# A nanobody against a DUF3168 domain-containing protein

The target was a DUF3168 domain-containing protein: MKKTVGQGKQWIFELLNQGNIKSTINGLLYKDRRPAGSTKEDIVINSLPMTNDFLQDGVFNVNCYVPMLSIKENGITQNVPNAPREEAITQAVYPLLENIFRPQFNLTVVNHSTFEEVEEKATYVNFRINLKAYNN

The starting nanobody, numbered sequentially along its chain, was: EVKLVESGGGLVQPGGSLRLSCAASGSLLRFANMGWYRQTPGKQRDLVADILRDGFATYGDSVKGRFTISRDNTKNTVYLQMNSLKPEDTAVYYCYGQRAFGGDYWGQGTQVTVSS

Folding the sequences together gives this model.
């Protein structure tokens, strides 16, 4: 049976869900996109565009959104990263994804970094993932 | 409406080099990641290289060590330096960009032909 990118997303989804990540975040776990305008700590799983017949080596992202804090300094409202939440979510997610070995696939976290998403008034912690699927 | 435009393709001999450029009509910082795919007739597009906003790069196995992706946020341009080119590198090369909150963007493609 051919393995697909959709199955890869589902495997990552199941790893996070079985790890009870919902007890750590106040948002939800999504494939591909979260609701427009969300102000919650959502986790979004997507992949680099792939059009191969089947999945052998795939590149995936797990994007963990953290709303910025709205603070007022000298009468001016500013949005700033919530670094403590970024770190807490990173520490909860990373162990669920690192060095996963399963009969159908292996998964490795190859990088993680935090980026600002100003238009969403959020930051996100990106986990870059290599997934190797076994097709037989 | 962000537009991606490739340039730098052409005919080159085996062992040669080419540098592809992908110019964005807006800020590259709007993309979570950008990169290059290639496609030969009758096949689907394959990942060549991808680069995150902080410069972390991912490469397809067949190009590791020969190709280098880079980005210049001040010129809103992504580059692919292709060295030690082989006939199997012959393809249409597409620039792409992904936004974190939706949307994949593709360029029109540029032909690279490696032939003696």
């Amino acid at each position: 049976m051919k393995k697909t990118v959709g199955q890869g997303k589902q495997w990552i989804f199941e790893l996070l869900n079985q790890g009870n990540i919902k007890s750590t975040i106040n948002g939800l776990l999504y494939k591909d996109r979260r609701p427009a305008g969300s102000t919650k700590e959502d986790i979004v799983i997507n992949s680099l565009p792939m059009t191969n017949d089947f999945l052998q080596d795939g590149v995936f992202n797990v994007n963990c959104y953290v709303p910025m804090l709205s603070i007022k300094e000298n009468g001016i409202t500013q949005n700033v990263p919530n670094a403590p939440r970024e770190e807490a979510i990173t520490q909860a997610v990373y162990p669920l994804l690192e060095n996963i070995f399963r009969p159908q696939f292996n998964l490795t976290v190859v990088n993680h970094s935090t980026f600002e998403e100003v238009e969403e008034k959020a930051t996100y912690v990106n986990f870059r993932i290599n997934l190797k699927a076994y097709n037989n | 409406e962000v537009k991606l435009v490739e340039s730098g393709g052409g005919l080159v001999q085996p062992g040669g080099s080419l540098r592809l450029s992908c110019a964005a009509s807006g800020s590259l910082l709007r993309f979570a990641n950008m990169g290059w795919y290639r496609q030969t007739p009758g096949k689907q597009r394959d990942l060549v290289a991808d680069i995150l906003r902080d410069g972390f790069a991912t490469y397809g196995d067949s190009v590791k060590g020969r190709f280098t992706i880079s980005r210049d946020n001040t010129k809103n341009t992504v580059y692919l330096q292709m060295n030690s080119l082989k006939p199997e590198d012959t393809a249409v090369y597409y620039c792409y960009g992904q936004r974190a909150f939706g949307g994949d963007y593709w360029g029109q493609g540029t032909q690279v032909t490696v032939s003696s």

None of these binders was made or assayed, and all structures and binding effects are computed predictions.

1. Phe56Leu, in the binder's CDR2, was predicted to destabilize the complex. The phenyl ring had rested against target Val110 and Asn111, whereas leucine kept Asn111 but traded Val110 for Arg128. The binder's Leu52 and Thr58 also lost packing. A smaller aliphatic group probably covered this stretch of target strand less well.

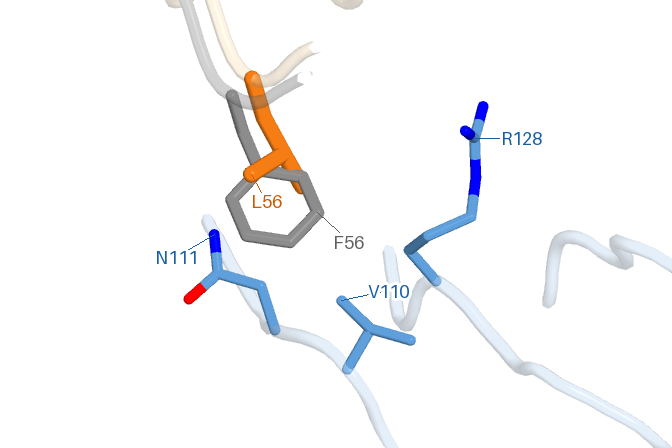
Phe56Leu beside target Val110, Asn111 and Arg128, with the old side chain gray, the new one orange and target residues blue. Dashes in these pictures mark polar contacts in a single prediction; some don't hold up in repeat predictions, and the text doesn't count them.

2. Phe56Val was combined with the CDR3 swaps Arg99Gly and Phe101Arg, and predicted affinity decreased. Valine reached Asn111 but not Val110 of the target. Glycine gave up a salt bridge to target Glu119, while Arg101 formed one with Glu120, which the phenylalanine had only lain against. The new ion pair apparently did not repay the losses, though no single swap could be blamed.

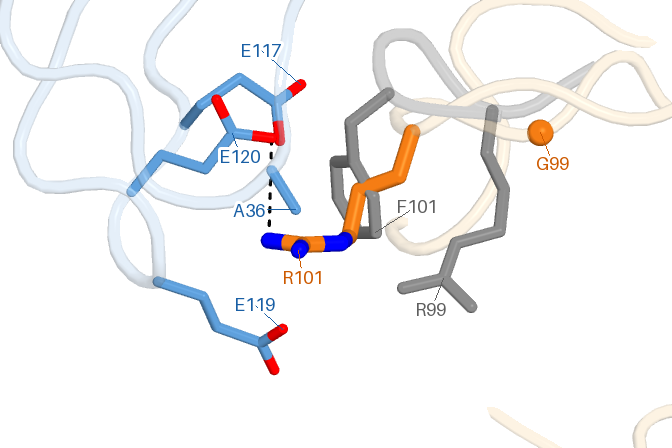
Phe101Arg and Arg99Gly with target Ala36, Glu117, Glu119 and Glu120.

3. The CDR3 variant carrying Gln98Met, Arg99Leu and Phe101Tyr was predicted to bind far worse. Methionine could not reproduce the glutamine's hydrogen bond to the backbone of target Ser47, and leucine lost the Glu119 salt bridge without finding another partner. Tyr101 lay against target Glu120 as before. Replacing polar partners with hydrophobic groups that found little to cover was a plausible cause.

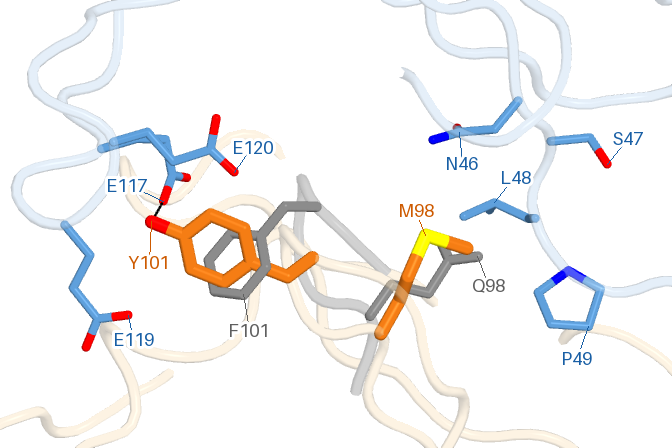
Phe101Tyr and Gln98Met near target Asn46 to Pro49, Glu117, Glu119 and Glu120.

4. Asp54Asn, in CDR2, was predicted to stabilize the complex, and this variant became the parent sequence. Both side chains hydrogen-bonded to target Ser113 and lay against Phe115, so the contacts did not explain the gain. A neutral amide may have been easier to bury beside an aromatic ring than a carboxylate, or better suited to a surface bearing several glutamates.

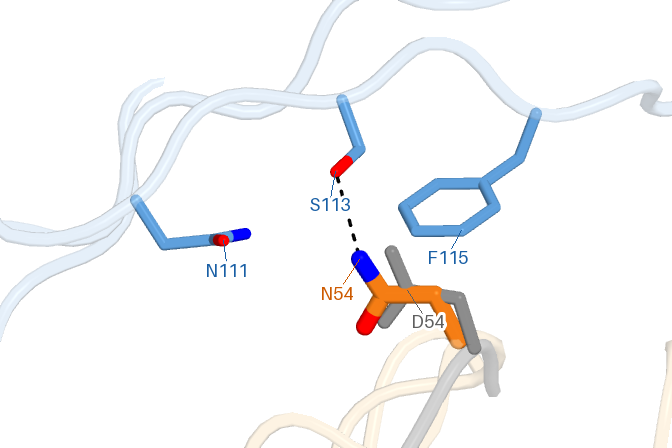
Asp54Asn with target Asn111, Ser113 and Phe115.

5. With Phe56Val alone added to the new parent, predicted affinity decreased sharply. The short, branched side chain again retained target Asn111 and lost Val110, and a salt bridge from binder Arg30 to target Glu119 also disappeared. Together with the leucine result, this suggested that position 56 needed a broad side chain to span both target residues.

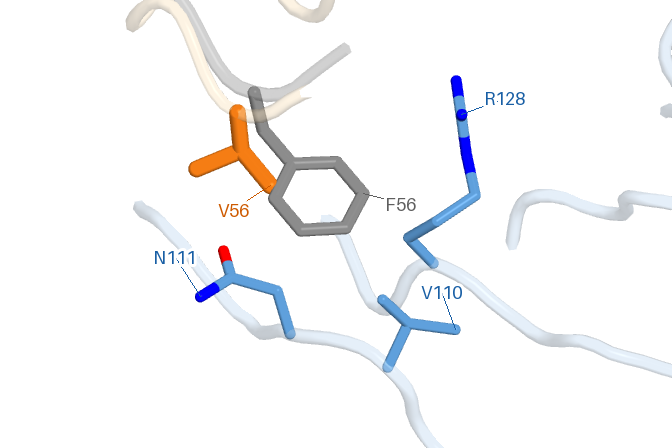
Phe56Val with target Val110, Asn111 and Arg128.

6. Ala32Gly, Arg53Ser and Arg99Lys, one in each CDR, left predicted binding essentially unchanged, and the parent was kept. Glycine lost most of the alanine's contact with target Tyr124. Ser53 stayed against target Phe115 but lacked the arginine's hydrogen bond to the Glu116 backbone. Lys99 only grazed target Asn46, as Arg99 did in this parent. The contacts offered no reason why these losses went unpenalized.

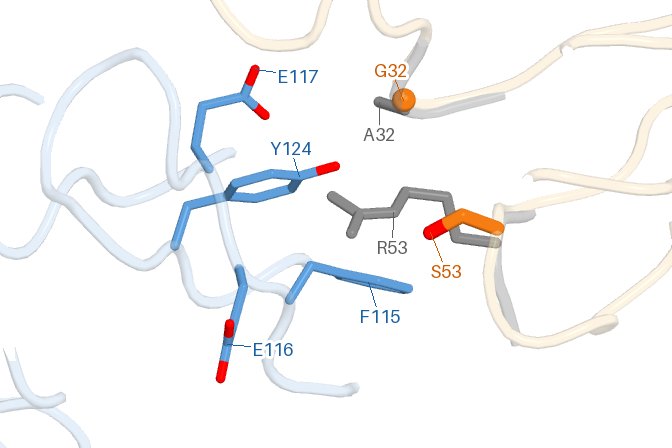
Arg53Ser and Ala32Gly with target Phe115, Glu116, Glu117 and Tyr124.

7. A variant with Leu52Arg, Phe101Leu and Gly102Ala was far inferior by the score. Arg52 gained hydrogen bonds to target Asn111 and Asn126 but put a positive charge beside Arg128, where leucine had packed. In this parent's model, Phe101 nestled among target Arg34, Val44, Asn63, Cys64, Tyr65 and Tyr124, with a backbone hydrogen bond to Arg34. Leu101 met only Glu120, and Ala102 found no lasting partner. Charge repulsion and the vacated pocket could both have contributed.

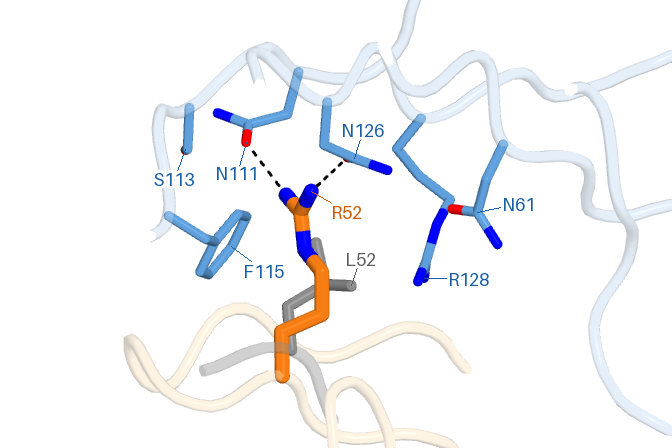
Leu52Arg among target Asn61, Asn111, Ser113, Phe115, Asn126 and Arg128.

8. Leu29His, Phe56Asn and Phe101Thr together were predicted to bind worse. Position 29, in CDR1, made no persistent target contact with either side chain. Asn56 merely brushed target Asn111 and Ser113, while Thr101 exchanged the extensive packing around target Val44 and Tyr65 for glancing contacts. Small polar groups seemed poor substitutes for the rings, although their separate costs were unresolved.

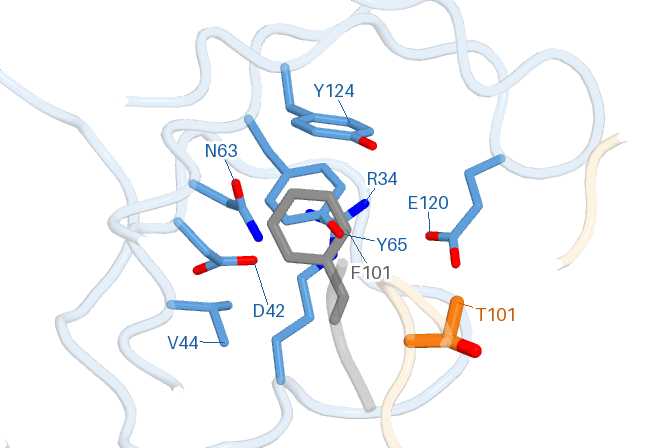
Phe101Thr with target Arg34, Asp42, Val44, Asn63, Tyr65, Glu120 and Tyr124.

9. Introducing Leu52Tyr, Thr58Trp and Gln98Arg was predicted to destabilize the complex severely. In the parent, Leu52 had leaned on target Arg128, Thr58 had hydrogen-bonded to it, and Gln98 had bonded to the target's Ser47 backbone. The variant could not be placed reliably, so its contacts were unknown. Each swap added bulk, making crowding one possible explanation.

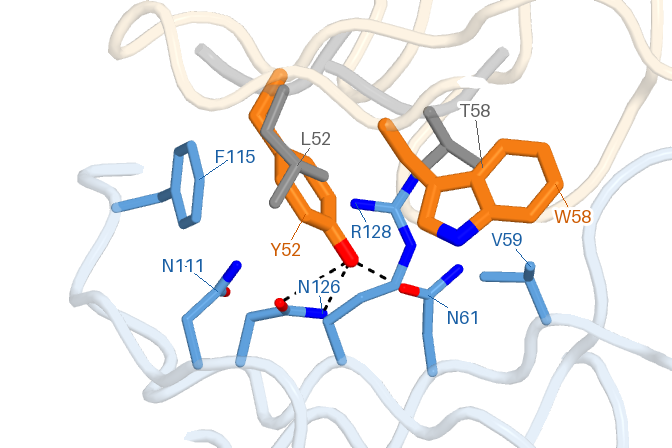
Leu52Tyr and Thr58Trp with target Val59, Asn61, Asn111, Phe115, Asn126 and Arg128.

10. Predicted affinity decreased greatly with Asp50Tyr, Arg53Thr and Ala100Gly. No trustworthy binding geometry emerged, leaving only the parent's contacts as a guide. The swaps removed the carboxylate that paired with target Arg128, the long side chain that reached the Glu116 backbone, and the methyl group of an alanine seated against Asn63 and Tyr124. Any of these losses might have mattered.

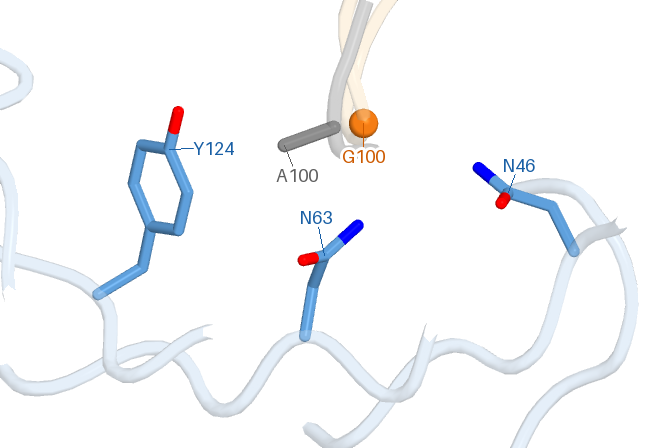
Ala100Gly, with the variant laid onto the parent's pose, beside target Asn46, Asn63 and Tyr124.

11. On its own, Arg53Ser was predicted to bind much worse. Serine still touched target Phe115, but the hydrogen bond to the Glu116 backbone was gone. Arginine's reach and charge probably suited this acidic edge. The same swap had been tolerated alongside Ala32Gly and Arg99Lys in variant 6, so its cost appeared to depend on context, in a way the contacts did not reveal.

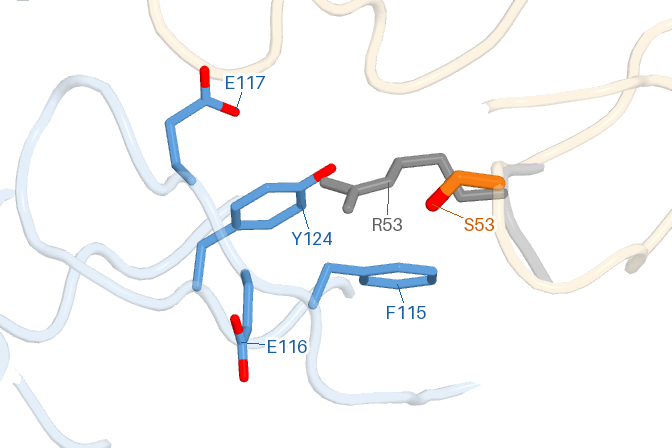
Arg53Ser with target Phe115, Glu116, Glu117 and Tyr124.

12. The combination of Leu52Ile, Arg53Leu and Arg99Leu proved greatly inferior by the score. Its position on the target was too uncertain to assign contacts. Isoleucine altered the branching next to target Arg128, and the leucines replaced the arginine bonded to Glu116 and the one skimming Asn46. Removing positive charge opposite a glutamate-rich surface may have hurt, but the swaps were not separated.

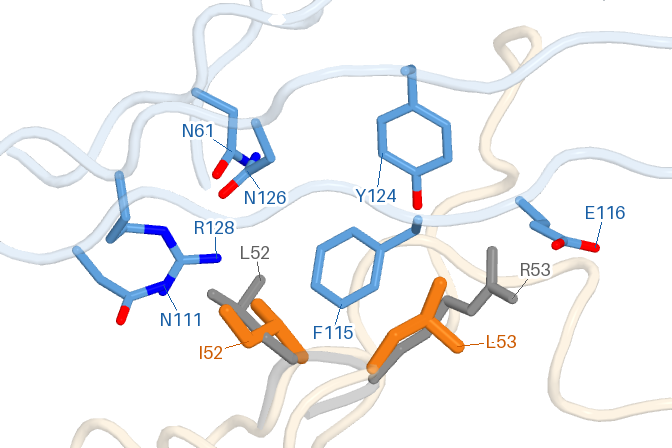
Leu52Ile and Arg53Leu, with the variant laid onto the parent's pose, near target Asn111, Phe115, Glu116 and Arg128.

13. Asp50Ser, in CDR2, was predicted to destabilize the complex strongly. Aspartate had lain against target Leu48 and formed a salt bridge with Arg128, whereas serine scarcely reached either. The binder's Asn33 picked up contacts with both, evidently without compensating. A neutral hydrogen-bond partner therefore seemed unable to replace a carboxylate opposite this arginine.

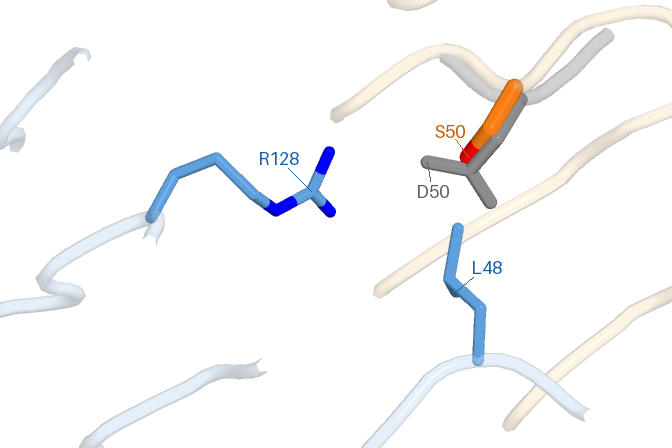
Asp50Ser with target Leu48 and Arg128.

14. The CDR1 swap Asn33Tyr brought a large decrease in predicted affinity. Asparagine had sat lightly by target Leu48, Asn61 and Arg128. Tyrosine pressed against Leu48, while the salt bridge from binder Arg30 to target Glu119 was lost. That bridge had also vanished harmlessly in variant 6, so it was a weak explanation. The ring may instead have been too bulky for this site.

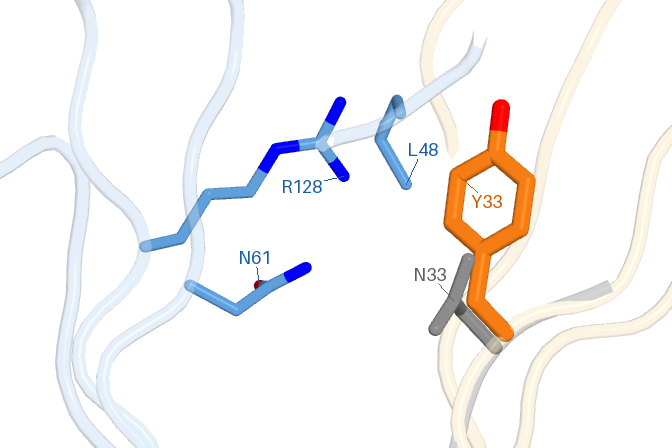
Asn33Tyr with target Leu48, Asn61 and Arg128.

15. Leu52Tyr alone was about level with the parent by the score and was not carried forward. In place of leucine's contact with target Arg128, tyrosine lay against Phe115 and Asn126 and hydrogen-bonded to Asn63, Tyr124 and Asn126. Binder Leu47 meanwhile lost contact with target Leu48. The new bonds may only have repaid the cost of burying polar groups. This result pointed to Thr58Trp, Gln98Arg or the combination as the trouble in variant 9.

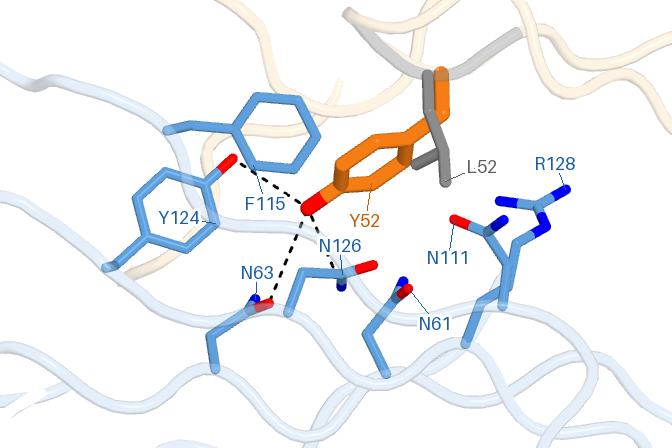
Leu52Tyr among target Asn61, Asn63, Asn111, Phe115, Tyr124, Asn126 and Arg128.

16. Gln98Glu made no appreciable difference to predicted affinity, so the parent sequence stood. Glutamate exchanged the hydrogen bond to the target's Ser47 backbone for one to Asn46. Binder Ala100 gained contact with target Glu117, and the bridge from binder Arg30 to Glu119 again dropped out. Position 98 appeared to accept another polar group of similar length, provided it found a partner.

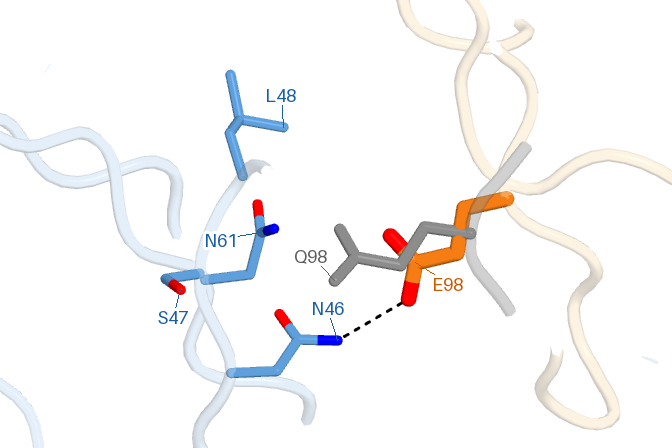
Gln98Glu with target Asn46, Ser47, Leu48 and Asn61.

17. Ala32Thr, Phe56Trp and Phe101Trp were together predicted to bind better, and all were kept. Thr32 added a hydrogen bond to the existing contact with target Tyr124, and Trp56 preserved the coverage of Val110 and Asn111. Trp101 remained against target Arg34, Val44 and Tyr65, gave up Asn63, Cys64, Tyr124 and the backbone bond to Arg34, and reached Arg33, Ala36 and Glu120, hydrogen-bonding to the last. The backbones of binder Arg99 and Gly102 gained bonds to target Asn46 and Asp32, respectively, although binder Thr58 lost its bond to Arg128. Broader rings and a better-anchored CDR3 plausibly helped, but no swap was tested alone.

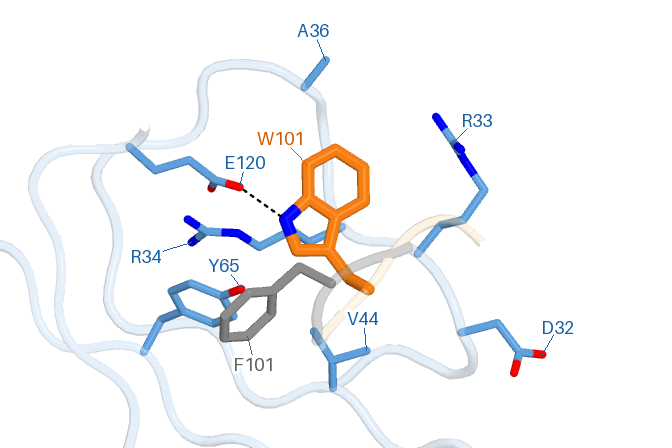
Phe101Trp among target Asp32, Arg33, Arg34, Ala36, Val44, Tyr65 and Glu120.

The best design overall was variant 17, which carried Ala32Thr, Asp54Asn, Phe56Trp and Phe101Trp. It was predicted to bind better than the starting nanobody, with a confidently modelled interface.

Its sequence was: EVKLVESGGGLVQPGGSLRLSCAASGSLLRFTNMGWYRQTPGKQRDLVADILRNGWATYGDSVKGRFTISRDNTKNTVYLQMNSLKPEDTAVYYCYGQRAWGGDYWGQGTQVTVSS

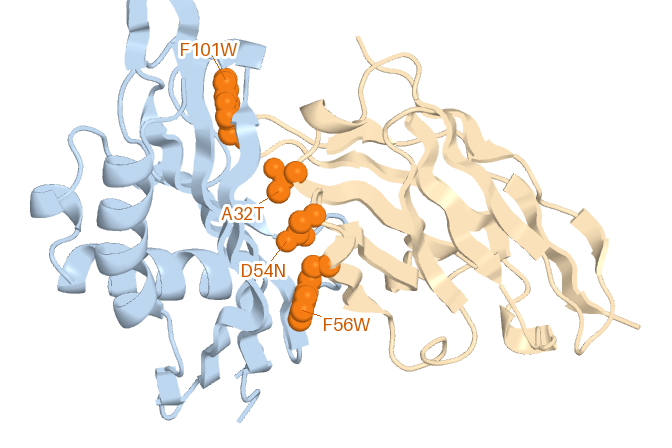
The final complex, with the target pale blue, the binder pale orange and side chains that differ from the start shown as orange spheres.

For this target, the predictions favored a CDR2 with aspartate at 50 to pair with target Arg128, arginine at 53 to reach past Phe115 to Glu116, neutral asparagine at 54 beside Ser113, and a large aromatic at 56 across Val110 and Asn111. Binder position 52 accepted leucine or tyrosine. In CDR3, they favored a hydrogen-bonding side chain at 98 and, on evidence from combined swaps only, a large aromatic at 101 against target Arg34, Val44 and Tyr65. Binder Thr32 and Ala100 supplied compact groups against target Tyr124, while the framework's Tyr37, Leu47 and Trp106, with Tyr96, covered target Leu48 and Pro49.

The predictions argued against shrinking position 56, removing the acid at 50, shortening Arg53 on its own, or placing a bulky ring at 33. Less certainly, they disfavored positive charge beside target Arg128, smaller residues at 101, and hydrophobic replacements at 98 and 99. Extra contacts alone did not ensure better predicted binding, and the favored design kept the salt bridge to Arg128 and broad aromatic coverage together.